The target is a DUF6950 domain-containing protein from Aurantimonadaceae.

Target sequence: MTRVTGWEKALVSVIERHAAMPFAWGKSDCGMLAADCVEAVLGEDLFGRYRGYSTELGAARKLKKGGFSTVEDVFSSAFEEVAPSLAQRGDVGVIERDGKIGAGVITSFGFACRGETSVRYEPITAVKRAFKVR

Starting antibody Fv: VH: EVQLVQSGAEVKKPGSSVKVSCKASGGSFSDHGISWVRQAPGQGLEWMGVIFPKEDDTNYAQKFQGRVTITADESTSTAYMELSSLRSEDTAVYYCARDLSVFVVGGFGYWGQGTLVTVSS VL: NFMLTQPHSVSESPGKTVTISCTRSSGSIGYGSVQWYQQRPGSAPTTVIYENNKRPSGVPDRFSGSIDSSSNSASLTISGLKTEDEADYYCQSTDYSSRSAVFGGGTKLTVL

Predicted starting complex, target first:
């Protein structure tokens, strides 16, 4: 897979759109933030089959129907894993907090992930696993 | 080998604007953040904001939001900082600084020589 | 949002060792990298430590950095003090909630 020309600005535009929204399952959650960022970077909606839910249970059902139990497994099935310290801007990853896995994307300001009112940023050193989006 | 060369000193009246340039040479420009940091006479360092040129992505300290604009021109490897509605308190040396890492604000590896901006009536 | 607090001044004799502290007011000091900058009078800052304890090329190994989670602080240690080390020193870290750099207030090192 090859990144599209202008993916850098497209990625920023997606993150800004999510930052202007509150958390909402199926619209702006950790999975949809990552899916929208991947679409911006690659120019195709690679994870489109996981869209179309409005609840936490609906998100889990989409993963199960796709043959996966975690977002990590979805990323691993699509992309080569990379050490977080070697990840590039536009790569996706996961962070673990209090036993919960959150998806996100590597950016110039750190690891961008979904918060309740906006996008939050974490240090790259907090990223559990990273995956090459390329 | 990376060098940041800034424009010369300026004297400005209150209410006007100033635009300071920062030209990078000897290394990659677009892949790193360029921050602006100021220092009033006898005072410490104060971060104003950053631009990531390739993304055209910026962030500003809340204190300067609405008055500062940071831009970059990749073709000339030059960043700019414009501060509007100048007051005497804006008298300071203004520095540009380039991140060492491509991922985080604040790991500055290279500093410009500084530009004195004096705001007086 | 957090603050970084440094002593206003420190002094020590040539050949000796000095340590400059940098205490974070809220959140863990380890939650981001800490940098140290040296600024001689009339000059631009230069970087002496980045990522807690790494030295840029050309910075002598008598400059070292560390962090201490128990005191929630970072330290710059300069051994074998020389008169040219007389300068202001600033610590700096990142506030990820505001995507901003945060500087300490600065420490004036006098070498007597």
């Amino acid at each position: 897979m090859t990144r599209v020309t202008g993916w850098e600005k497209a990625l920023v535009s997606v993150i800004e759109r999510h930052a202007a929204m509150p958390f909402a399952w199926g619209k702006s959650d950790c999975g949809m933030l990552a899916a929208d960022c991947v679409e911006a970077v690659l120019g195709e909606d690679l994870f489109g089959r996981y869209r179309g839910y409005s609840t936490e249970l609906g998100a889990a059902r989409k993963l199960k129907k796709g043959g996966f139990s975690t977002v990590e497994d979805v990323f691993s099935s699509a992309f080569e894993e990379v050490a977080p310290s070697l990840a590039q801007r536009g790569d996706v990853g996961v962070i673990e907090r209090d036993g919960k896995i959150g998806a996100g994307v590597i950016t110039s300001f750190g690891f961008a992930c979904r918060g309740e009112t906006s996008v939050r940023y974490e240090p790259i050193t907090a990223v559990k696993r990273a995956f090459k989006v390329r | 080998e990376v060098q940041l060369v800034q424009s010369g000193a300026e004297v400005k009246k209150p209410g006007s604007s100033v635009k300071v340039s920062c030209k990078a040479s000897g290394g990659s420009f677009s892949d790193h953040g360029i921050s602006w940091v100021r220092q009033a006479p006898g005072q410490g360092l104060e971060w104003m904001g950053v631009i990531f040129p390739k993304e055209d992505d910026t962030n500003y300290a809340q204190k300067f939001q609405g008055r500062v604009t940071i831009t970059a021109d990749e073709s000339t490897s030059t960043a700019y900082m414009e501060l509007s509605s100048l007051r005497s308190e804006d008298t300071a040396v203004y520095y540009c600084a380039r991140d060492l890492s491509v991922f985080v604000v604040g790991g500055f590896g290279y500093w410009g020589q500084g530009t004195l901006v004096t705001v007086s009536s | 949002n957090f603050m970084l607090t440094q002593p206003h001044s420190v002094s020590e004799s040539p050949g000796k060792t000095v340590t400059i502290s940098c205490t974070r007011s809220s959140g863990s000091i380890g939650y981001g990298s800490v940098q140290w900058y040296q600024q001689r009078p009339g000059s631009a800052p230069t970087t002496v430590i980045y990522e807690n304890n790494k030295r840029p090329s050309g910075v002598p190994d008598r400059f070292s950095g560390s962090i201490d989670s128990s005191s929630n602080s970072a330290s710059l240690t300069i051994s074998g003090l020389k008169t040219e080390d007389e300068a202001d020193y600033y610590c700096q870290s990142t506030d990820y909630s505001s995507r901003s750099a945060v500087f300490g207030g600065g420490t004036k090192l006098t070498v007597l």

All structures and binding effects described here, however plausible, are computed predictions rather than measurements.

## Design 1

Adding H:E55→D/L:Y31→F to the binder should make predicted binding much weaker (H: and L: mark the heavy and light chains, target residues have no prefix, and each chain is numbered sequentially). Originally, H:E55 in CDR-H2 forms a salt bridge with R89 and a hydrogen bond with S108, while L:Y31 in CDR-L1 hydrogen-bonds to R97 and E122. Shortening the acid and removing the hydroxyl could disrupt these bonds, but the variant cannot be placed reliably. The starting Fv remains the working design.

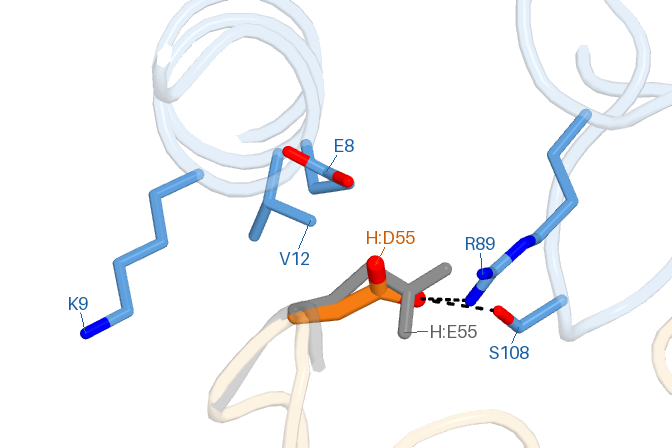
H:E55→D near E8, V12, R89 and S108, with the old side chain gray, the new one orange and target residues blue. Here and below, any dashes link polar atoms that lie close in one sampled model; the text follows the consensus of the predictions, so the two can differ.

## Design 2

H:F103→P is predicted to bind more tightly than the working design and is carried forward. The CDR-H3 phenylalanine lies against A87, Q88, R89, I106 and I124, with a backbone hydrogen bond to G110. Proline gives up that bond and rests on T107, S108 and I124. Its constrained ring may hold the loop in a shape suited to this surface.

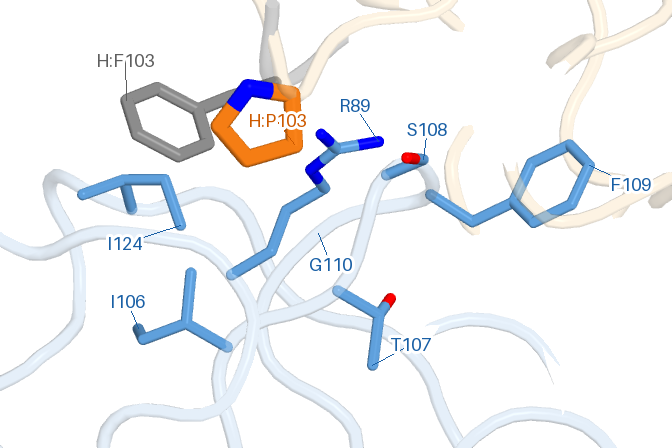
H:F103→P beside R89, T107, S108, G110 and I124.

## Design 3

With H:P103→L, the binder is expected to bind far less tightly. No dependable model of the complex emerges to compare with proline's fit against T107, S108 and I124. Lost backbone restraint is a possible cause, and proline stays.

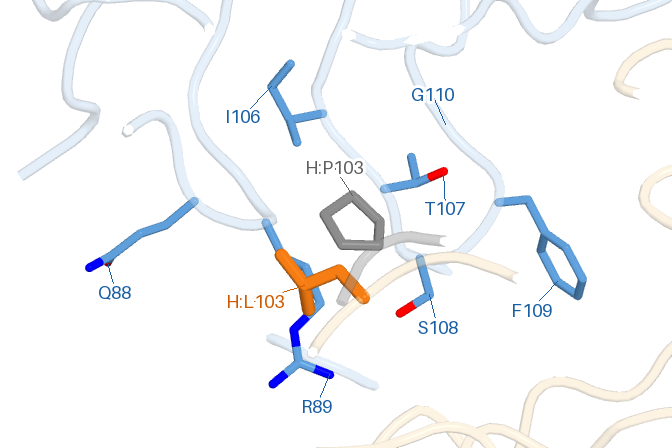
H:P103→L, superimposed on the earlier design's pose, near R89, I106, T107 and S108.

## Design 4

Adding H:V50→F/H:D57→L should weaken predicted binding greatly. In CDR-H2, H:50 still touches F109, while H:57 shifts from V12 to F109. Although an acid near E16 is removed, the H:D31 salt bridge to R89 disappears, H:F52 leaves F109, and H:K54 approaches the like-charged R89. Extra bulk around F109 may displace the loop. Neither replacement is kept.

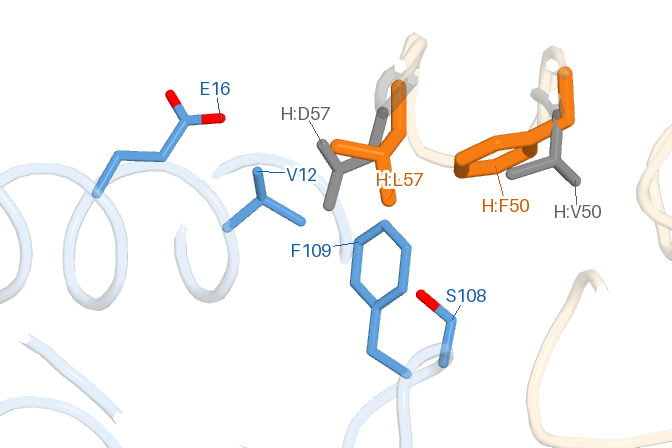
H:V50→F/H:D57→L with V12, E16, S108 and F109.

## Design 5

H:P103→M is predicted to bind more loosely than the working design. Methionine trades proline's packing for A87 and Q88 and makes a backbone hydrogen bond to S108, while H:V104 settles against S108, F109 and G110. These gains apparently do not compensate for the shape of proline, which is retained.

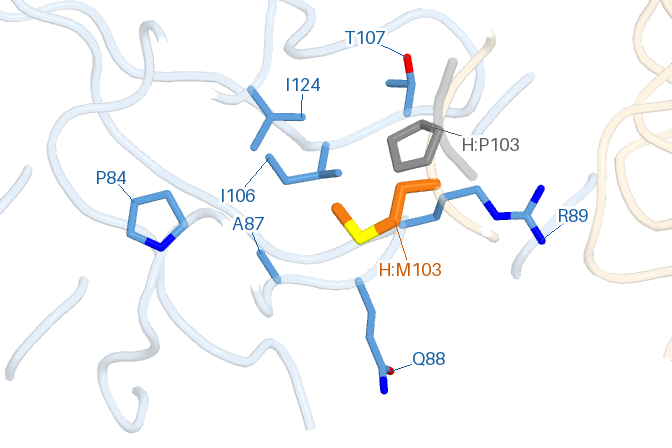
H:P103→M among A87, Q88, R89, T107 and I124.

## Design 6

With H:F52→G/H:P103→L, the binder is expected to bind much less tightly. Glycine removes the CDR-H2 ring that covers S108 and F109 and makes no lasting contact. Leucine keeps only I124, although H:V104 now meets S108. Since H:P103→L is already damaging alone, glycine's share is unclear. Both are discarded.

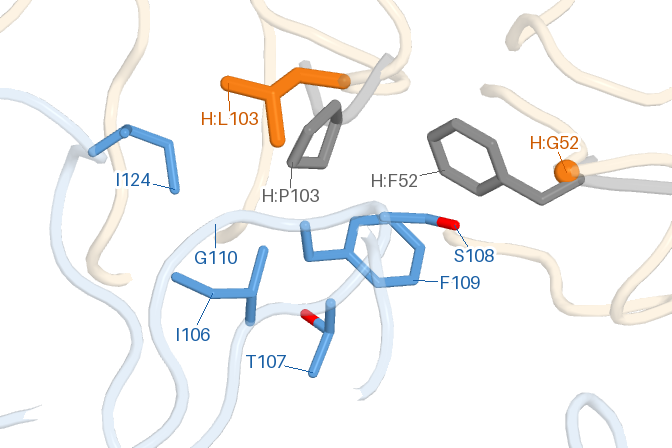
H:F52→G/H:P103→L near T107, S108, F109 and I124.

## Design 7

Adding H:G107→A/L:S98→T should make predicted binding tighter, and both enter the working design. These positions, in CDR-H3 and CDR-L3, have no persistent target contact before or after, so contacts do not explain the gain. Each replacement adds a methyl group that might steady its loop, but their effects cannot be separated.

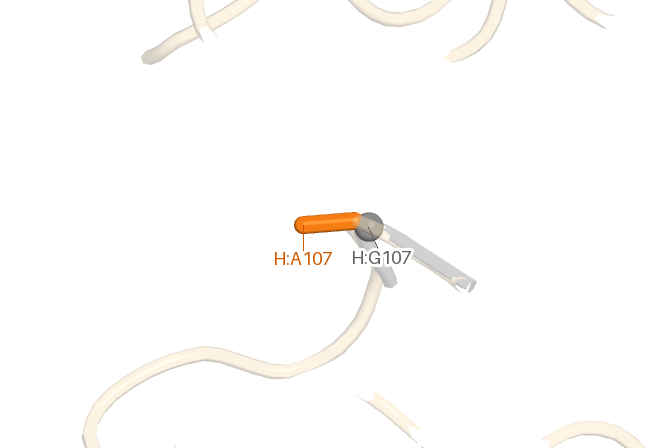
H:G107→A, with no target residue close enough to be drawn.

## Design 8

H:N59→D/H:V105→W is computed to bind more loosely than the working design and is not adopted. Both positions keep their contact with F109, and H:W105 adds a backbone hydrogen bond to S108. However, H:V102 loses its packing against R89 and S108, and H:P103 yields I124 to H:V104. The large indole may rearrange CDR-H3, or the new charge may sit poorly beside the nonpolar F109.

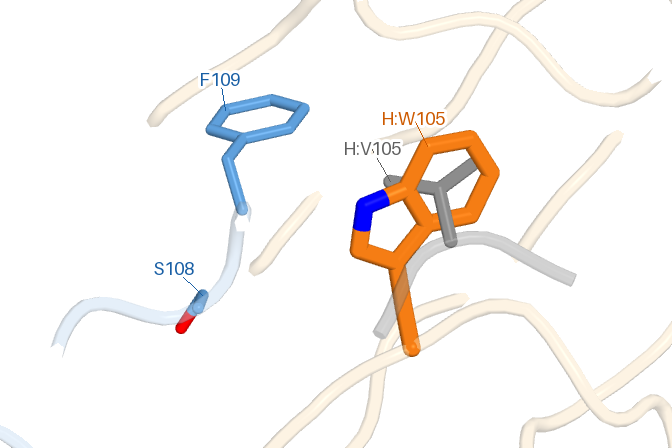
H:V105→W beside S108 and F109.

## Design 9

With H:F52→V/H:P103→L, the binder is expected to bind less tightly. Valine only grazes R89 and S108, where phenylalanine covers S108 and F109. Leucine reaches I106 as well as I124, but H:E55 and H:V102 lose packing against R89, and H:V102 also leaves S108. The result is consistent with a preference for proline at H:103, and the pair is dropped.

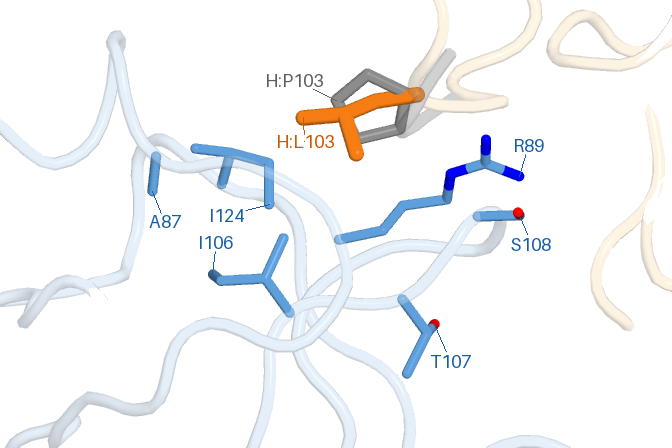
H:P103→L near R89, I106, S108 and I124.

## Design 10

Adding H:F52→L/L:Y96→T should make predicted binding far weaker. Leucine preserves contact with S108 and F109. In CDR-L3, threonine still meets Y121, E122 and P123 and adds a hydrogen bond to the Y121 backbone, while H:K54 gains a salt bridge to E8. The contacts do not account for the loss, though smaller side chains may cover these surfaces less fully. Both aromatics stay.

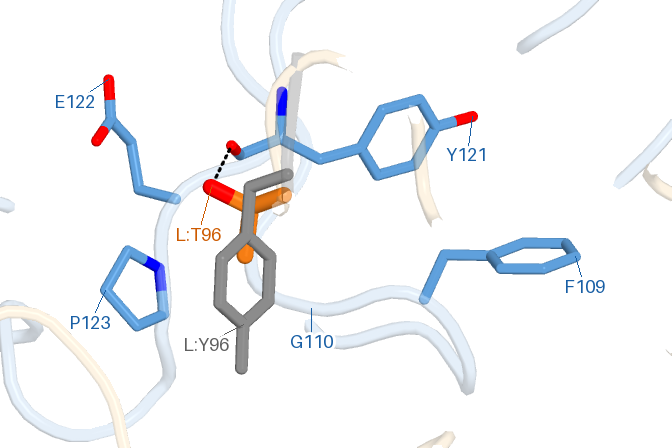
L:Y96→T with F109, Y121, E122 and P123.

## Design 11

H:D57→A/H:D99→G is predicted to bind more tightly than the working design, and both replacements are carried forward. Alanine keeps the V12 contact while removing a negative charge near E16, plausibly easing repulsion. H:99 in CDR-H3 has no stable target contact in either form, and H:V50 loses touch with F109. Charge relief is an appealing explanation, but glycine could also contribute through loop shape.

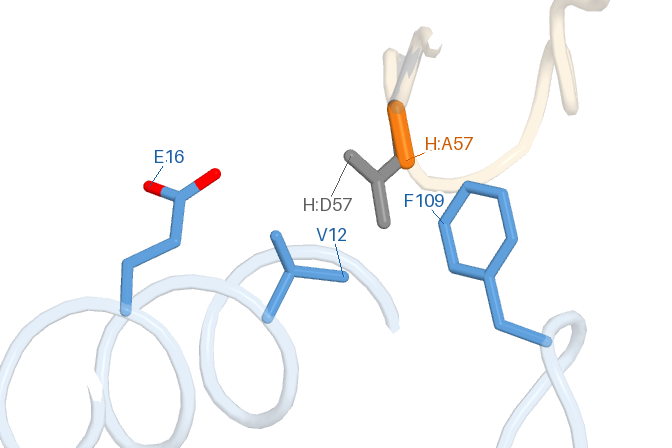
H:D57→A beside V12, E16 and F109.

## Design 12

With H:E55→Q/L:Y31→L, the binder is expected to bind far less tightly. Its position on the target is uncertain, so any explanation rests on the earlier contacts. Neutral glutamine cannot form the salt bridge to R89, and leucine lacks the hydroxyl for hydrogen bonding to E122. The working design is unchanged.

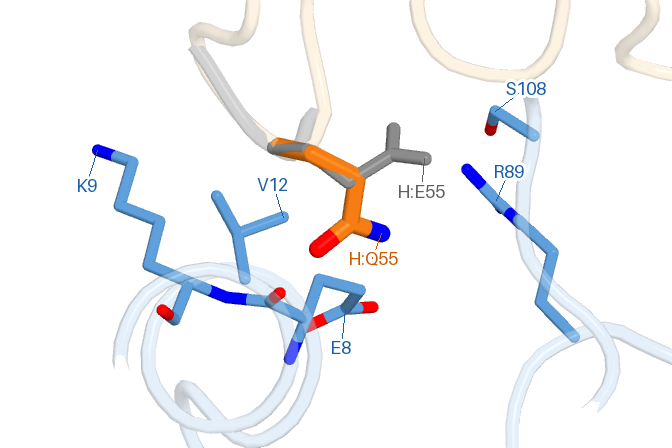
H:E55→Q, superimposed on the earlier design's pose, near E8, V12, R89 and S108.

## Design 13

Adding H:E55→L/H:V104→H should weaken predicted binding sharply. Leucine still lies against E8, V12 and R89 but forfeits the R89 salt bridge and S108 hydrogen bond. Histidine preserves valine's backbone bond to S108. Nearby, H:K54 pairs with E8 and H:A57 leaves V12. The missing carboxylate is a likely cause, although histidine may contribute. Neither is kept.

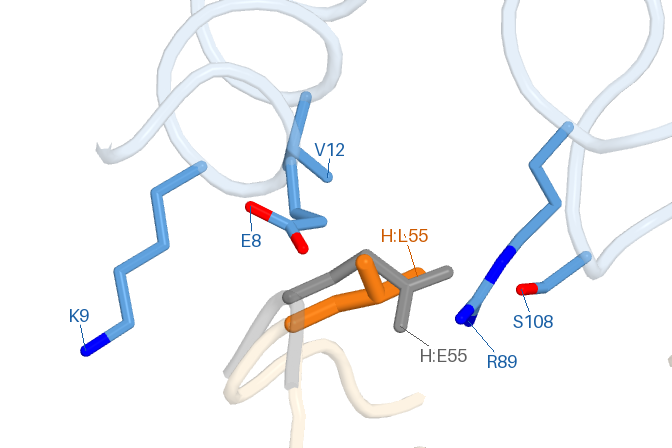
H:E55→L among E8, K9, V12, R89 and S108.

## Design 14

L:Y31→N/L:Y96→W is modelled as binding much more loosely than the working design. The shorter asparagine loses the E122 hydrogen bond and only brushes P123. Tryptophan keeps E122 and P123 but exchanges Y121 for F109 and G110. Together they appear to loosen the light chain's hold on Y121–P123, and both tyrosines remain.

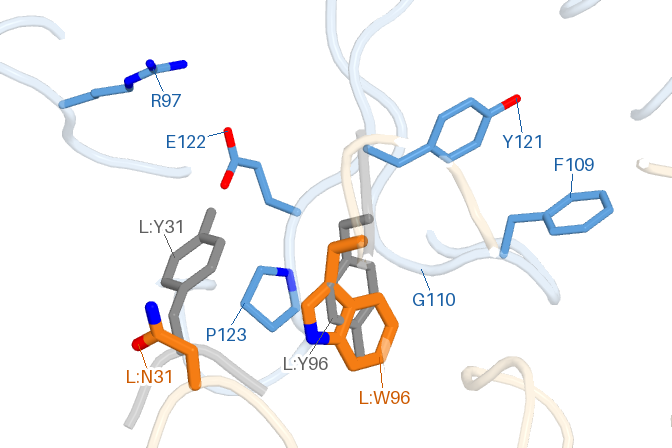
L:Y31→N/L:Y96→W near F109, G110, Y121, E122 and P123.

## Design 15

With H:D31→W/L:Y96→G, the binder is expected to bind much less tightly. In CDR-H1, tryptophan rests against W7 and R89 but cannot replace aspartate's salt bridge. Glycine reduces tyrosine's coverage of Y121–P123 to a marginal contact with Y121. Either loss could matter, and the pair is set aside.

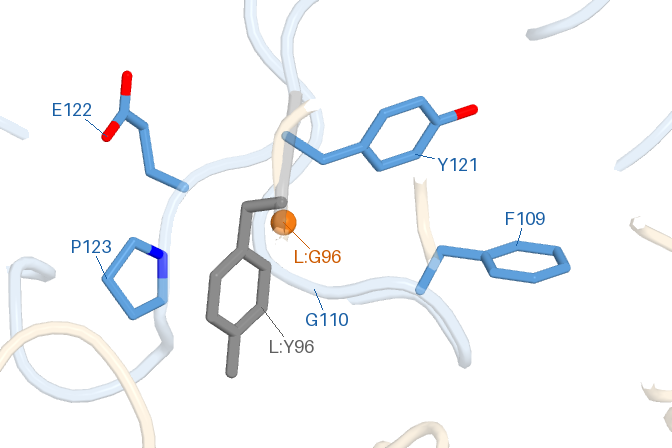
L:Y96→G beside Y121, E122 and P123.

## Design 16

Adding H:F52→T should leave predicted binding about the same. Threonine merely skims R89 and S108 in place of the ring's packing on S108 and F109. H:V50 regains F109 as H:V105 loses it, and H:V102 reaches I124. Such adjustments may offset the missing ring, which appears dispensable here. With no clear gain, phenylalanine stays.

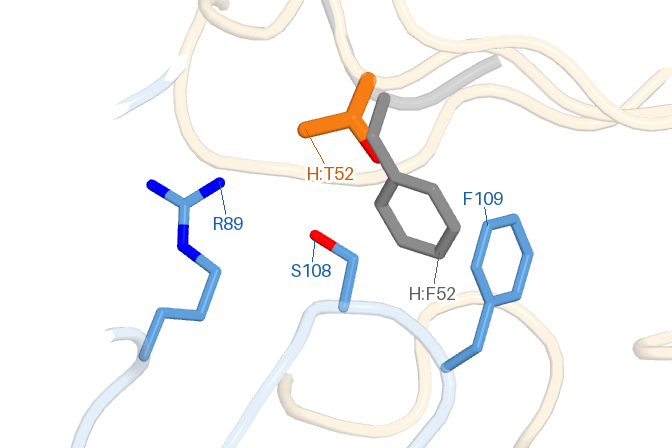
H:F52→T with R89, S108 and F109.

## Design 17

L:R99→Y is predicted to bind far more loosely than the working design and is not retained. The CDR-L3 arginine lies against both F109 and Y121, whereas tyrosine meets only Y121. A long, flexible cation may bridge these aromatic rings in a way that a rigid, neutral ring cannot.

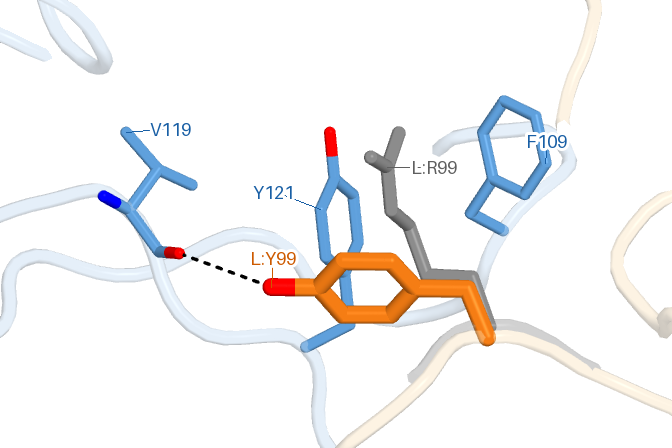
L:R99→Y near F109, V119 and Y121.

## Resulting design and target preferences

Design 11 is the best overall and is predicted to bind far more tightly than the starting Fv. It carries H:D57→A/H:D99→G/H:F103→P/H:G107→A/L:S98→T.

Final sequence: VH: EVQLVQSGAEVKKPGSSVKVSCKASGGSFSDHGISWVRQAPGQGLEWMGVIFPKEDATNYAQKFQGRVTITADESTSTAYMELSSLRSEDTAVYYCARGLSVPVVGAFGYWGQGTLVTVSS VL: NFMLTQPHSVSESPGKTVTISCTRSSGSIGYGSVQWYQQRPGSAPTTVIYENNKRPSGVPDRFSGSIDSSSNSASLTISGLKTEDEADYYCQSTDYSTRSAVFGGGTKLTVL

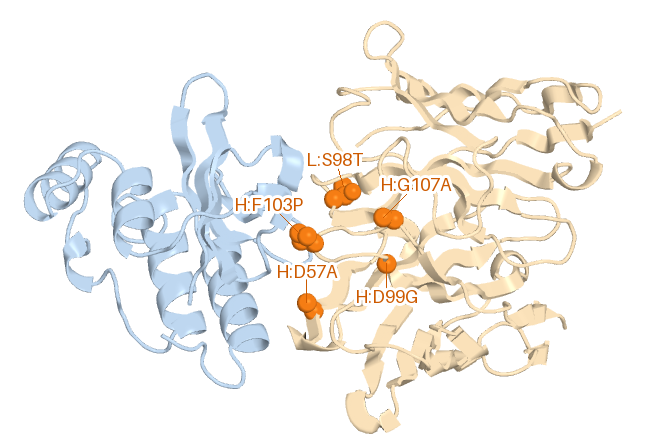
The final complex, with the target pale blue, the binder pale orange and side chains that differ from the start as orange spheres.

The predictions favor proline at H:103, against S108 and I124, and arginine at L:99, spanning F109 and Y121. Single replacements support both choices. They also favor acids at H:31 and H:55 to pair with R89, specifically glutamate at H:55, and tyrosines at L:31 and L:96 along Y121–P123, although that evidence comes from paired replacements.

A small, neutral residue at H:57 appears to suit V12 and the nearby E16, with its benefit seen only alongside H:G99. H:A107 and L:T98 likewise help as a pair, without steady target contact. Valines at H:102, H:104 and H:105 complete the interface around S108 and F109, while H:52 accepts threonine as well as phenylalanine.

The predictions disfavor leucine or methionine at H:103, tyrosine at L:99, and combinations that add bulk around F109, remove the acids facing R89 or replace the contacting light-chain tyrosines.